# Mutating an antibody Fv against LsrG

The starting design is an antibody Fv that lies across a mostly helical face of LsrG, a bacterial protein that modifies the signal autoinducer 2. All structures and binding effects here come from computation, not from laboratory measurement.

Target: MLIVHCNVHTTPDGVGAFKAASLANAEASRLEPGVEVFELIQSDEDPTVFCLVEHYTDPADLEFHKTQKHYLVWREAVADLMAEPRRTVKYHRV

Starting design: VH: EVQLLESGGGLVQPGGSLRLSCAASGFTLSDGYMNWVRQAPGKGLEWVSSIELDGDETYYADSVKGRFTISRDNSKNTLYLQMNSLRAEDTAVYYCAGYPLDTFKEVWGQGTTVTVSS VL: DIQMTQSPSSLSASVGDRVTITCRSSQRISLHLNWYQQKPGKAPKLLIFVAVVLRSGVPSRFRGSGSETDFTLTISGLQPEDSATYYCQQTRVYPETFGGGTKVEIK

Here is the predicted structure of the unmutated complex.
């Protein structure tokens, strides 16, 4: 089990577009055979702060995810919506 | 610079065959999601076929299923559309389009014209 | 298959006008919708994807809205270079069907 948190800080004007792009990505990603969880969460304190919570059965499933059209579409969609580079952190289940 | 260039169009009789090529430059084709889209003269856009990365999963519009085959040759960085049993309604400009993995921006070729006529 | 119905099929408007084009899908497609602009003799150009995301380099007068089955492309302050045919495309399921197109002409 590989767990990934993709932490994003959007521009103020980018909140709506980021949410839309990430919800579409999450819907499609949940159909991938190696994805157990894929969801977008937003900070209660700061509406520009988001996290994509991703659970993969195997590290190879993350690599497969990165080949998918919905991932590539997401990468293009959010490239200009971030106030700073996204921070991706990997975890394992204990 | 990322580019797609279609070729292989031409005039062909009904029932004939033609193979379209789409040469990719500036990215590795095996690292992307690729499509063929066509447009009949004076008409709208029609999705024809897609090939997905890493399994060569292929999909076809009902209008071409069984007659057209999408494929790729990674050694030549080229996408193909093999068109068999051509009909007058297959007359169109054929575009290749896709999402390169390393640039993640959708790219389109300029199109190649197929005319099916006696 | 998912049918995509665009309206109007054509329209004529003046420079500076607000133009609205609609696209309706026969099934729910969430936000999986693209808008393309096509000028005569050219390949289609992606304007908006994921229903609402403006592609980099596309003028801010273009705006996408909607979700599920009802989608809108709005051009606020129409310019001469916006004379083109516009297509929606659903990308949720194969076949990734296009709408019939909307031709926009400048008066």
């Amino acid at each position: 089990m590989l767990i990934v948190h993709c932490n994003v800080h959007t521009t103020p004007d980018g909140v709506g577009a980021f949410k839309a792009a990430s919800l579409a990505n999450a819907e499609a990603s949940r159909l991938e055979p190696g994805v157990e969880v894929f969801e977008l969460i937003q900070s209660d304190e700061d509406p520009t702060v988001f996290c994509l919570v991703e659970h993969y059965t195997d590290p190879a499933d993350l690599e497969f995810h990165k080949t998918q059209k919905h991932y590539l579409v997401w990468r293009e969609a959010v490239a200009d919506l971030m106030a700073e580079p996204r921070r991706t952190v990997k975890y394992h289940r204990v | 610079e990322v580019q797609l260039l279609e070729s292989g169009g031409g005039l062909v009789q009904p029932g004939g065959s033609l193979r379209l090529s789409c040469a990719a430059s500036g990215f590795t084709l095996s690292d992307g999601y690729m499509n063929w889209v066509r447009q009949a003269p004076g008409k709208g856009l029609e999705w024809v076929s897609s090939i997905e990365l890493d399994g060569d999963e292929t999909y076809y519009a009902d209008s071409v299923k069984g007659r057209f085959t999408i494929s790729r040759d990674n050694s030549k960085n080229t996408l193909y559309l093999q068109m068999n049993s051509l009909r007058a309604e297959d007359t169109a400009v054929y575009y290749c389009a896709g999402y390169p993995l390393d640039t993640f921006k959708e790219v389109w070729g300029q199109g190649t014209t197929v005319t099916v006529s006696s | 298959d998912i049918q995509m119905t665009q309206s109007p099929s054509s329209l004529s408007a003046s420079v500076g006008d607000r133009v609205t084009i609609t696209c309706r899908s026969s099934q729910r497609i969430s936000l999986h919708l693209n808008w393309y602009q096509q000028k005569p003799g050219k390949a289609p150009k992606l304007l908006i994807f994921v229903a609402v995301v403006l592609r980099s380099g596309v003028p801010s007068r273009f705006r996408g809205s909607g979700s599920e089955t009802d989608f809108t492309l709005t051009i606020s302050g129409l310019q001469p270079e916006d004379s083109a045919t516009y297509y929606c495309q659903q990308t949720r399921v194969y076949p990734e069907t296009f709408g019939g197109g909307t031709k926009v002409e400048i008066k």

Numbering is sequential along each chain. Binder residues are marked HC (heavy chain) or LC (light chain), and unmarked residues belong to the target.

The LC loops cover Ala17, Ala20, Ala21 and Ala24 and make polar contacts with Glu27. The third HC loop lies over Leu72, Val73 and Arg75, and both chains meet Lys69 and Glu76. Each candidate is built on the baseline, the best design so far, and compared with it.

## HC L53N and LC F49W

HC Leu53 rests against Thr67, while the framework residue LC Phe49 covers Val73, Glu76 and Ala77. The verdict on this pair is reduced predicted binding.

The asparagine only grazes Thr67. The tryptophan keeps its position's contacts, but HC Tyr99 loses Leu72, Val73 and its hydrogen bond to Glu76, perhaps because the larger ring crowds it.

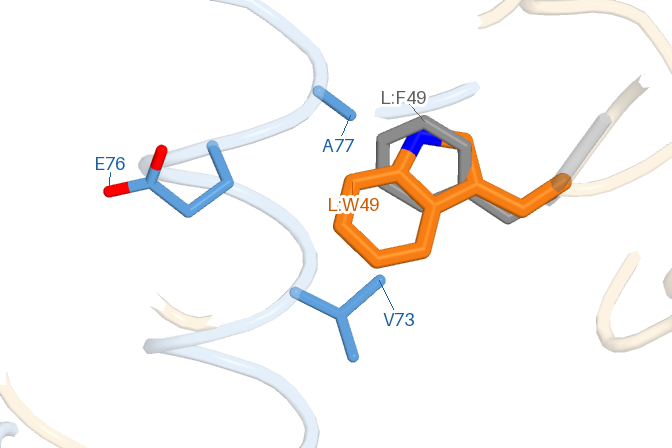
LC F49W beside Val73, Glu76 and Ala77, with the old side chain gray, the new one orange and target residues blue. Dashes in these pictures mark polar contacts in a single prediction; a bond that most other predictions lack is treated as absent in the text.

## LC V50F/T91D

LC Val50 sits against Ala21, and LC Thr91 brushes Lys69. The short version: binding is predicted to be much worse.

The candidate cannot be placed reliably on the target. A phenyl ring may be too large for the space at Ala21, though the added charge could also be responsible.

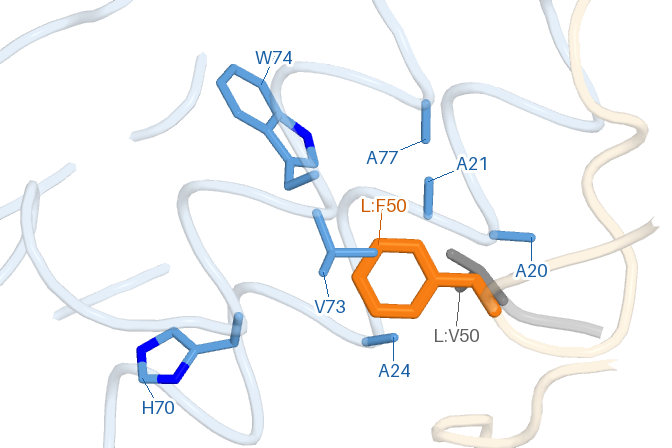
LC V50F with Ala21, Ala24, Val73 and Trp74.

## HC L101G and LC V50W

HC Leu101 contacts Leu72, and LC Val50 contacts Ala21. This candidate is a large predicted regression from the baseline.

Again the binding mode is uncertain. Glycine removes a hydrophobic side chain and may loosen the loop, while a second failure involving an aromatic at LC 50 suggests limited room there.

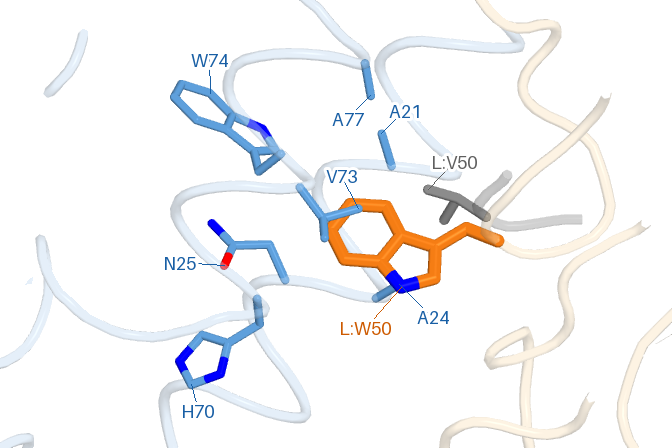
LC V50W with Ala21, Ala24, Val73 and Trp74.

## HC F104L/K105G and LC R55D

HC Phe104 covers Leu72 and Arg75, HC Lys105 lies along Glu76, and LC Arg55 forms a salt bridge with Glu76. Following these mutations, the modelled complex is far less stable.

Both new HC residues make only glancing contact. HC Leu101 gains a backbone hydrogen bond to Arg75, but HC Glu106 loses its own to Glu76. The aspartate puts negative charge beside Glu76, probably turning attraction into repulsion.

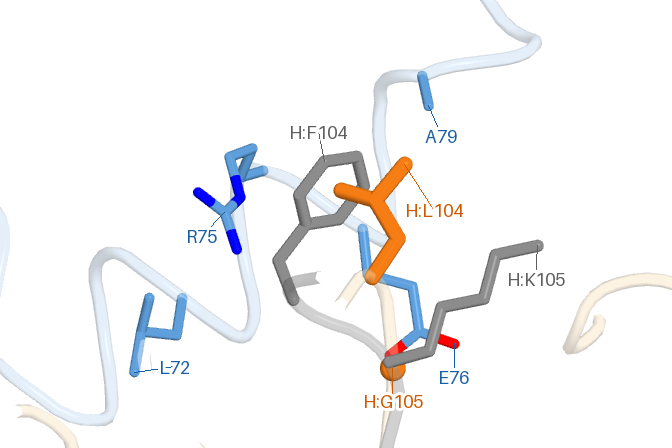
HC F104L/K105G near Leu72, Arg75 and Glu76.

## HC Y99M/F104E and LC E96W

HC Tyr99 lies against Leu72, Val73 and Glu76, hydrogen bonding to the last. HC Phe104 covers Leu72 and Arg75, and LC Glu96 pairs with Lys69. The predicted effect on binding is detrimental.

Methionine keeps the packing without the hydrogen bond, glutamate retains only Arg75, and tryptophan touches Lys69 with no charge to offer. LC Val50 also leaves Ala21. New hydrogen bonds to Arg75, Glu27 and Lys69 apparently do not compensate.

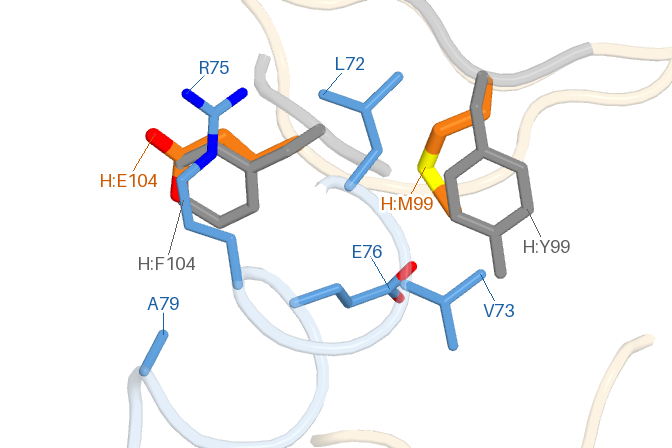
HC Y99M/F104E near Leu72, Val73, Arg75 and Glu76.

## HC Y99F and LC F49Y/S56R

HC Tyr99 hydrogen bonds to Glu76, LC Phe49 spans Val73, Glu76 and Ala77, and LC Ser56 hydrogen bonds to Asp80. The computed verdict is reduced binding.

The new tyrosine bonds to the backbone of Glu76 and Ala77, and the arginine forms a salt bridge with Asp80. HC Phe99 packs as before but lacks the hydroxyl for Glu76, a loss that may outweigh those gains.

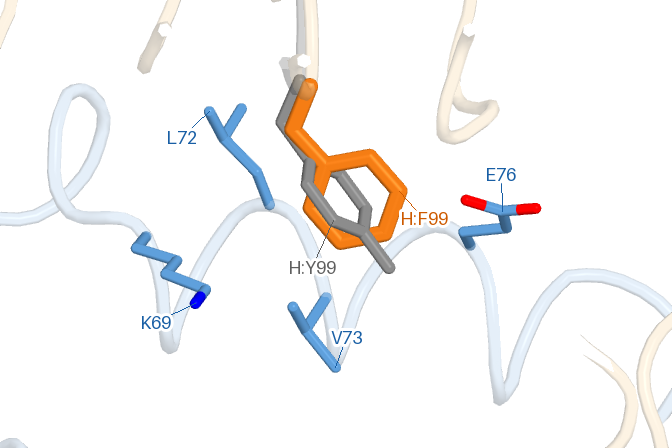
HC Y99F with Lys69, Leu72, Val73 and Glu76.

## LC L31Y/H32F

LC Leu31 contacts Ala20, while LC His32 contacts Ala24 and hydrogen bonds to Glu27. In short, better binding is predicted, and this becomes the baseline.

The new rings lie over the same alanines, and LC Ser30 now supplies a hydrogen bond to Glu27 as the histidine's disappears. Alanines leave a helix surface low and nonpolar, which plausibly suits these flat side chains.

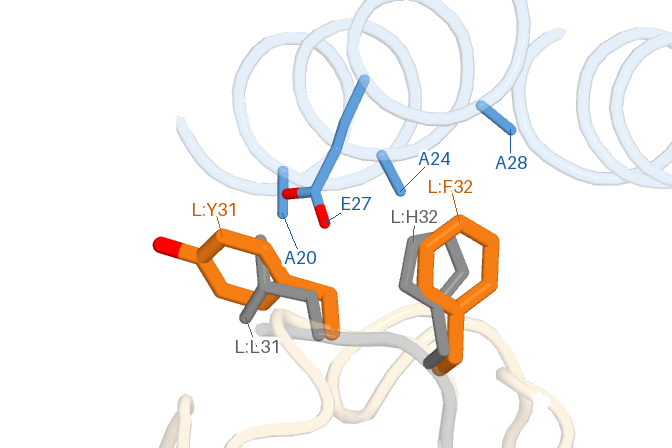
LC L31Y/H32F with Ala20, Ala24, Glu27 and Ala28.

## HC Y99F and LC R55T

Both old residues engage Glu76, HC Tyr99 by a hydrogen bond and LC Arg55 by a salt bridge. The prediction is a regression from the baseline.

Both interactions vanish, and the threonine finds no lasting partner. HC Phe104 also slips off Leu72, and HC Lys105 off Glu76. Stripping polar partners from a covered carboxylate is likely costly.

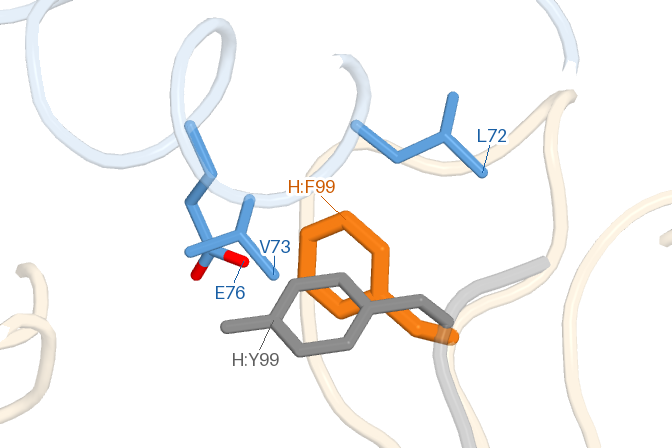
HC Y99F with Leu72, Val73 and Glu76.

## HC Y99Q/L101V and LC R92Y

HC Tyr99 contacts Leu72, Val73 and Glu76, HC Leu101 contacts Leu72, and LC Arg92 pairs with Glu27. With these mutations the complex is predicted to be more stable, and all three are carried forward.

Glutamine keeps Leu72, Val73 and the Glu76 hydrogen bond, so a ring seems unnecessary there. Valine touches Thr67 as well as Leu72, the new tyrosine hydrogen bonds to Glu27, and HC Tyr33 gains a hydrogen bond to Lys69. No mutation can be credited alone.

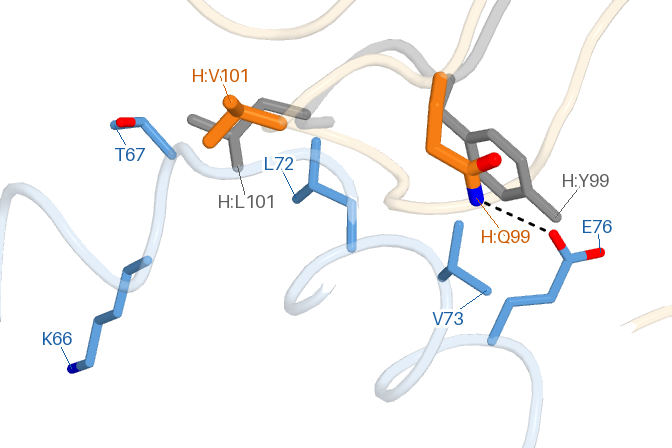
HC Y99Q/L101V with Thr67, Leu72, Val73 and Glu76.

## HC E106R and LC R28K/E96Q

HC Glu106 makes a backbone hydrogen bond to Glu76. In this baseline LC Arg28 pairs with Glu27, and LC Glu96 with Lys69. The computed effect on binding is strongly detrimental.

No dependable placement emerges. Neutralizing the partner of Lys69 while reversing a nearby loop charge could upset the electrostatics, but there are no trustworthy contacts to confirm that.

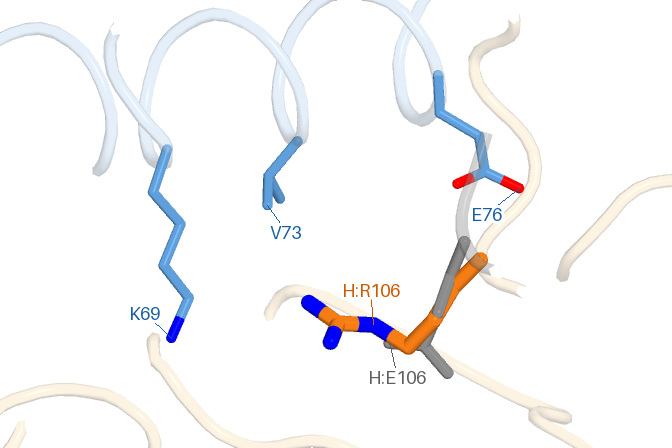
HC E106R, laid onto the earlier design's pose, with Lys69, Val73 and Glu76.

## LC V53R/T91L/Y92F

LC Val53 contacts Ala77, LC Thr91 skims Lys69, and LC Tyr92 hydrogen bonds to Glu27. The verdict is sharply reduced predicted binding.

Arginine reaches Ala77 and Leu81 and pairs with Asp80, while leucine still only skims Lys69. Phenylalanine loses the Glu27 bond. Elsewhere, LC Phe49 loses Val73, LC Val52 loses Ala17, and HC Tyr33 loses its Lys69 bond. The gains at the edge seem to come with a poorer overall fit.

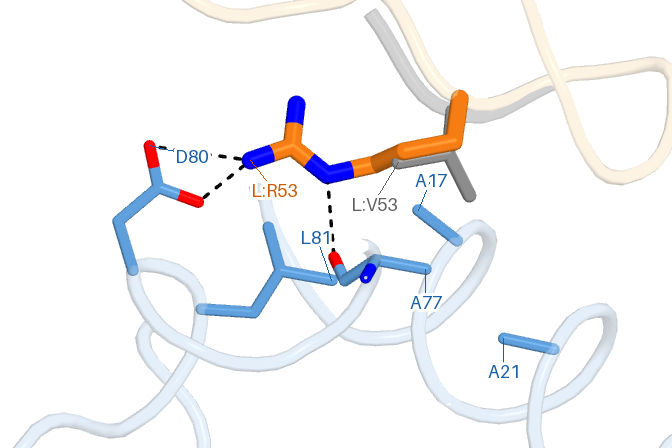
LC V53R with Ala77, Asp80 and Leu81.

## LC S30A/F32M/V53I

LC Ser30 hydrogen bonds to Glu27, LC Phe32 covers Ala24, and LC Val53 meets Ala77. The short version: much worse binding is expected.

Methionine still touches Ala24, and isoleucine adds Ala17 as LC Val52 loses it. Alanine cannot bond to Glu27, which may be the main cost, along with losing the flat ring.

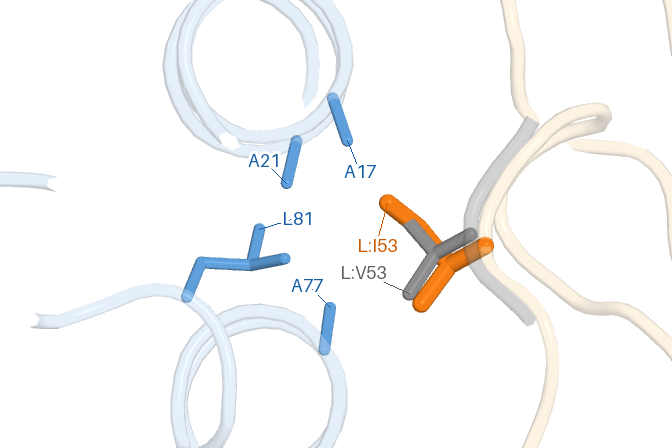
LC V53I with Ala17, Ala21, Ala77 and Leu81.

## HC G32W and LC Y31W/V53L

HC Gly32 lies just within reach of Thr67 and Leu72, LC Tyr31 covers Ala20, and LC Val53 meets Ala77. This is a large computed regression from the baseline.

The position of the Fv becomes uncertain. All three side chains grow, so crowding is a reasonable guess.

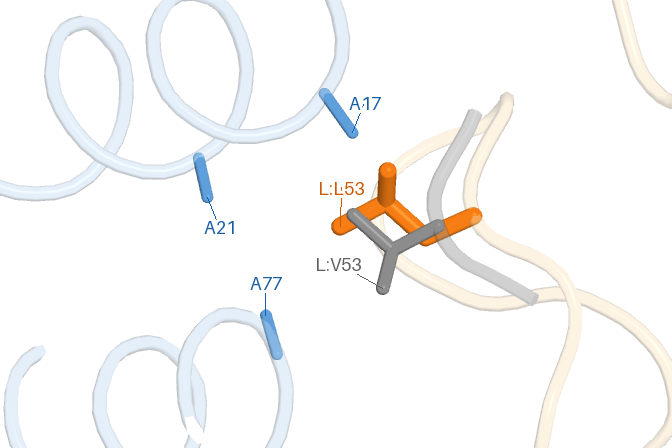
LC V53L with Ala17, Ala21 and Ala77.

## HC D54V/V101A

HC Asp54 contacts Phe64 and Thr67, hydrogen bonding to the latter, and HC Val101 touches Thr67 and Leu72. Following this pair, the modelled complex is about equally stable, and the baseline stays.

HC Val54 keeps the packing without the bond, and the alanine keeps only Leu72. The interactions with Thr67 therefore appear to matter little.

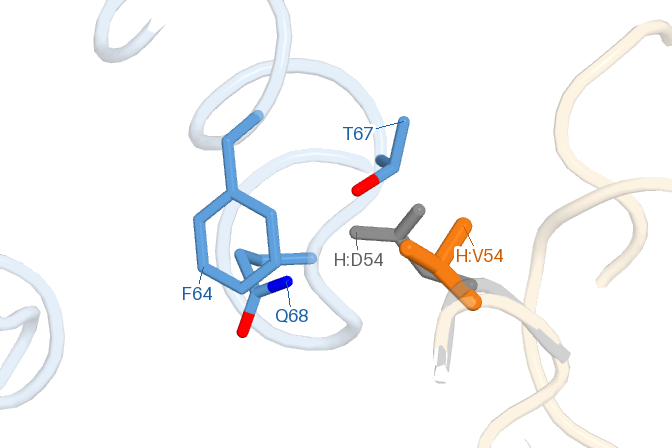
HC D54V with Phe64, Thr67 and Gln68.

## LC Y31F/F49Y

LC Tyr31 covers Ala20, and LC Phe49 covers Val73, Glu76 and Ala77. The effect on predicted binding is strongly detrimental.

LC Phe31 adds Leu23. LC Tyr49 again bonds to the target backbone but loses Val73, and HC Tyr33 loses its Lys69 bond. These modest shifts do not readily explain so large a drop.

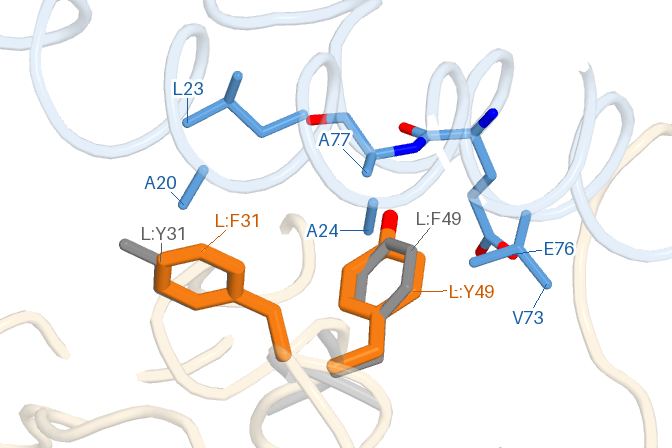
LC Y31F/F49Y with Ala20, Leu23, Val73, Glu76 and Ala77.

## HC Q99R/K105R

HC Gln99 contacts Leu72 and Val73 and hydrogen bonds to Glu76, which HC Lys105 also touches. The verdict is improved predicted binding, and the pair joins the baseline.

Both arginines form salt bridges with Glu76, although HC Tyr33 loses its Lys69 bond. Arginine probably suits HC 99 because its aliphatic stem preserves the hydrophobic contacts while its charged tip reaches the carboxylate.

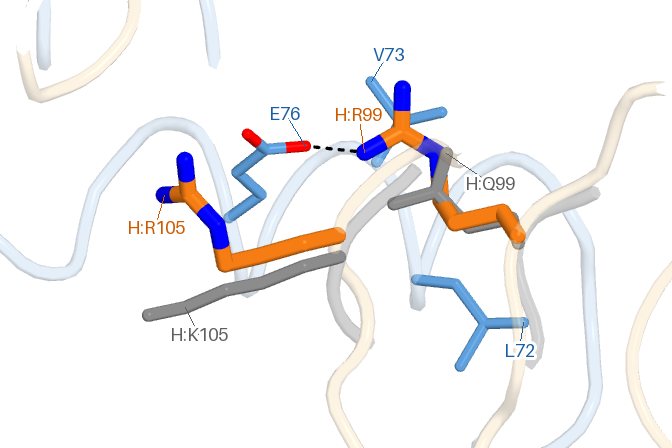
HC Q99R/K105R with Leu72, Val73 and Glu76.

## HC Y33E/R99F and LC Y92S

HC Tyr33 rests against Lys69, HC Arg99 pairs with Glu76, and LC Tyr92 hydrogen bonds to Glu27. In short, predicted binding is much worse.

The glutamate gains a salt bridge to Lys69, but phenylalanine offers Glu76 only packing and serine falls short of Glu27. HC Arg105 and HC Glu106 also lose their bonds to Glu76, and LC Arg28 its bridge to Glu27. Weakening both acidic sites likely outweighs the new ion pair.

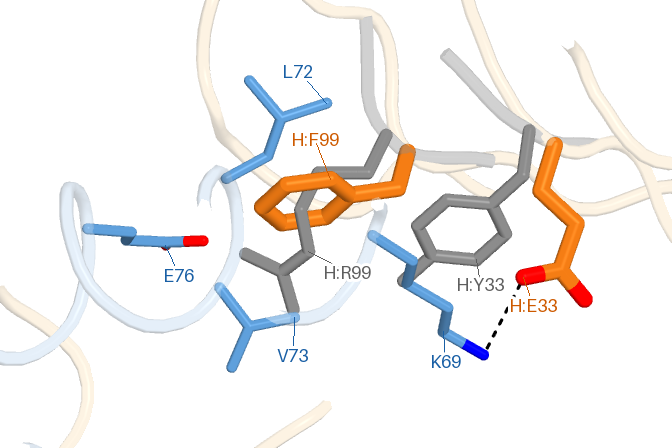
HC Y33E/R99F with Lys69, Leu72, Val73 and Glu76.

## What LsrG wants from a binder

The best design carries HC Y99R/L101V/K105R and LC L31Y/H32F/R92Y. It has a confidently modelled interface and is predicted to bind far better than the start.

Final design: VH: EVQLLESGGGLVQPGGSLRLSCAASGFTLSDGYMNWVRQAPGKGLEWVSSIELDGDETYYADSVKGRFTISRDNSKNTLYLQMNSLRAEDTAVYYCAGRPVDTFREVWGQGTTVTVSS VL: DIQMTQSPSSLSASVGDRVTITCRSSQRISYFLNWYQQKPGKAPKLLIFVAVVLRSGVPSRFRGSGSETDFTLTISGLQPEDSATYYCQQTYVYPETFGGGTKVEIK

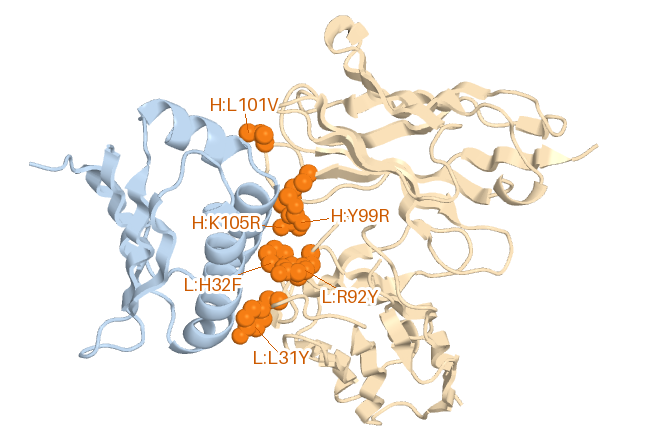
The whole final complex, with the target pale blue, the binder pale orange and side chains that differ from the start as orange spheres.

Because mutations came in groups, preferences at single positions are inferences. The predictions favor surrounding Glu76 with positive charge, from arginines at HC 99, HC 105 and LC 55, alongside the backbone bond from HC Glu106. They also favor polar partners for Glu27, namely LC Arg28, LC Ser30 and LC Tyr92, and an acid at LC 96 for Lys69.

On the nonpolar surface, the favored arrangement has LC Tyr31 and LC Phe32 over Ala20, Leu23 and Ala24, and LC Phe49 over Val73 and Ala77. HC Phe104 and a small hydrophobic residue at HC 101 cover Leu72, while compact valines at LC 50 and LC 53 face Ala21 and Ala77.

The predictions argue against enlarging LC 49, 50 or 53, putting a purely nonpolar residue at HC 99, placing an acid at LC 55, or trading the polar contacts at Glu76 and Glu27 for new ones at the rim.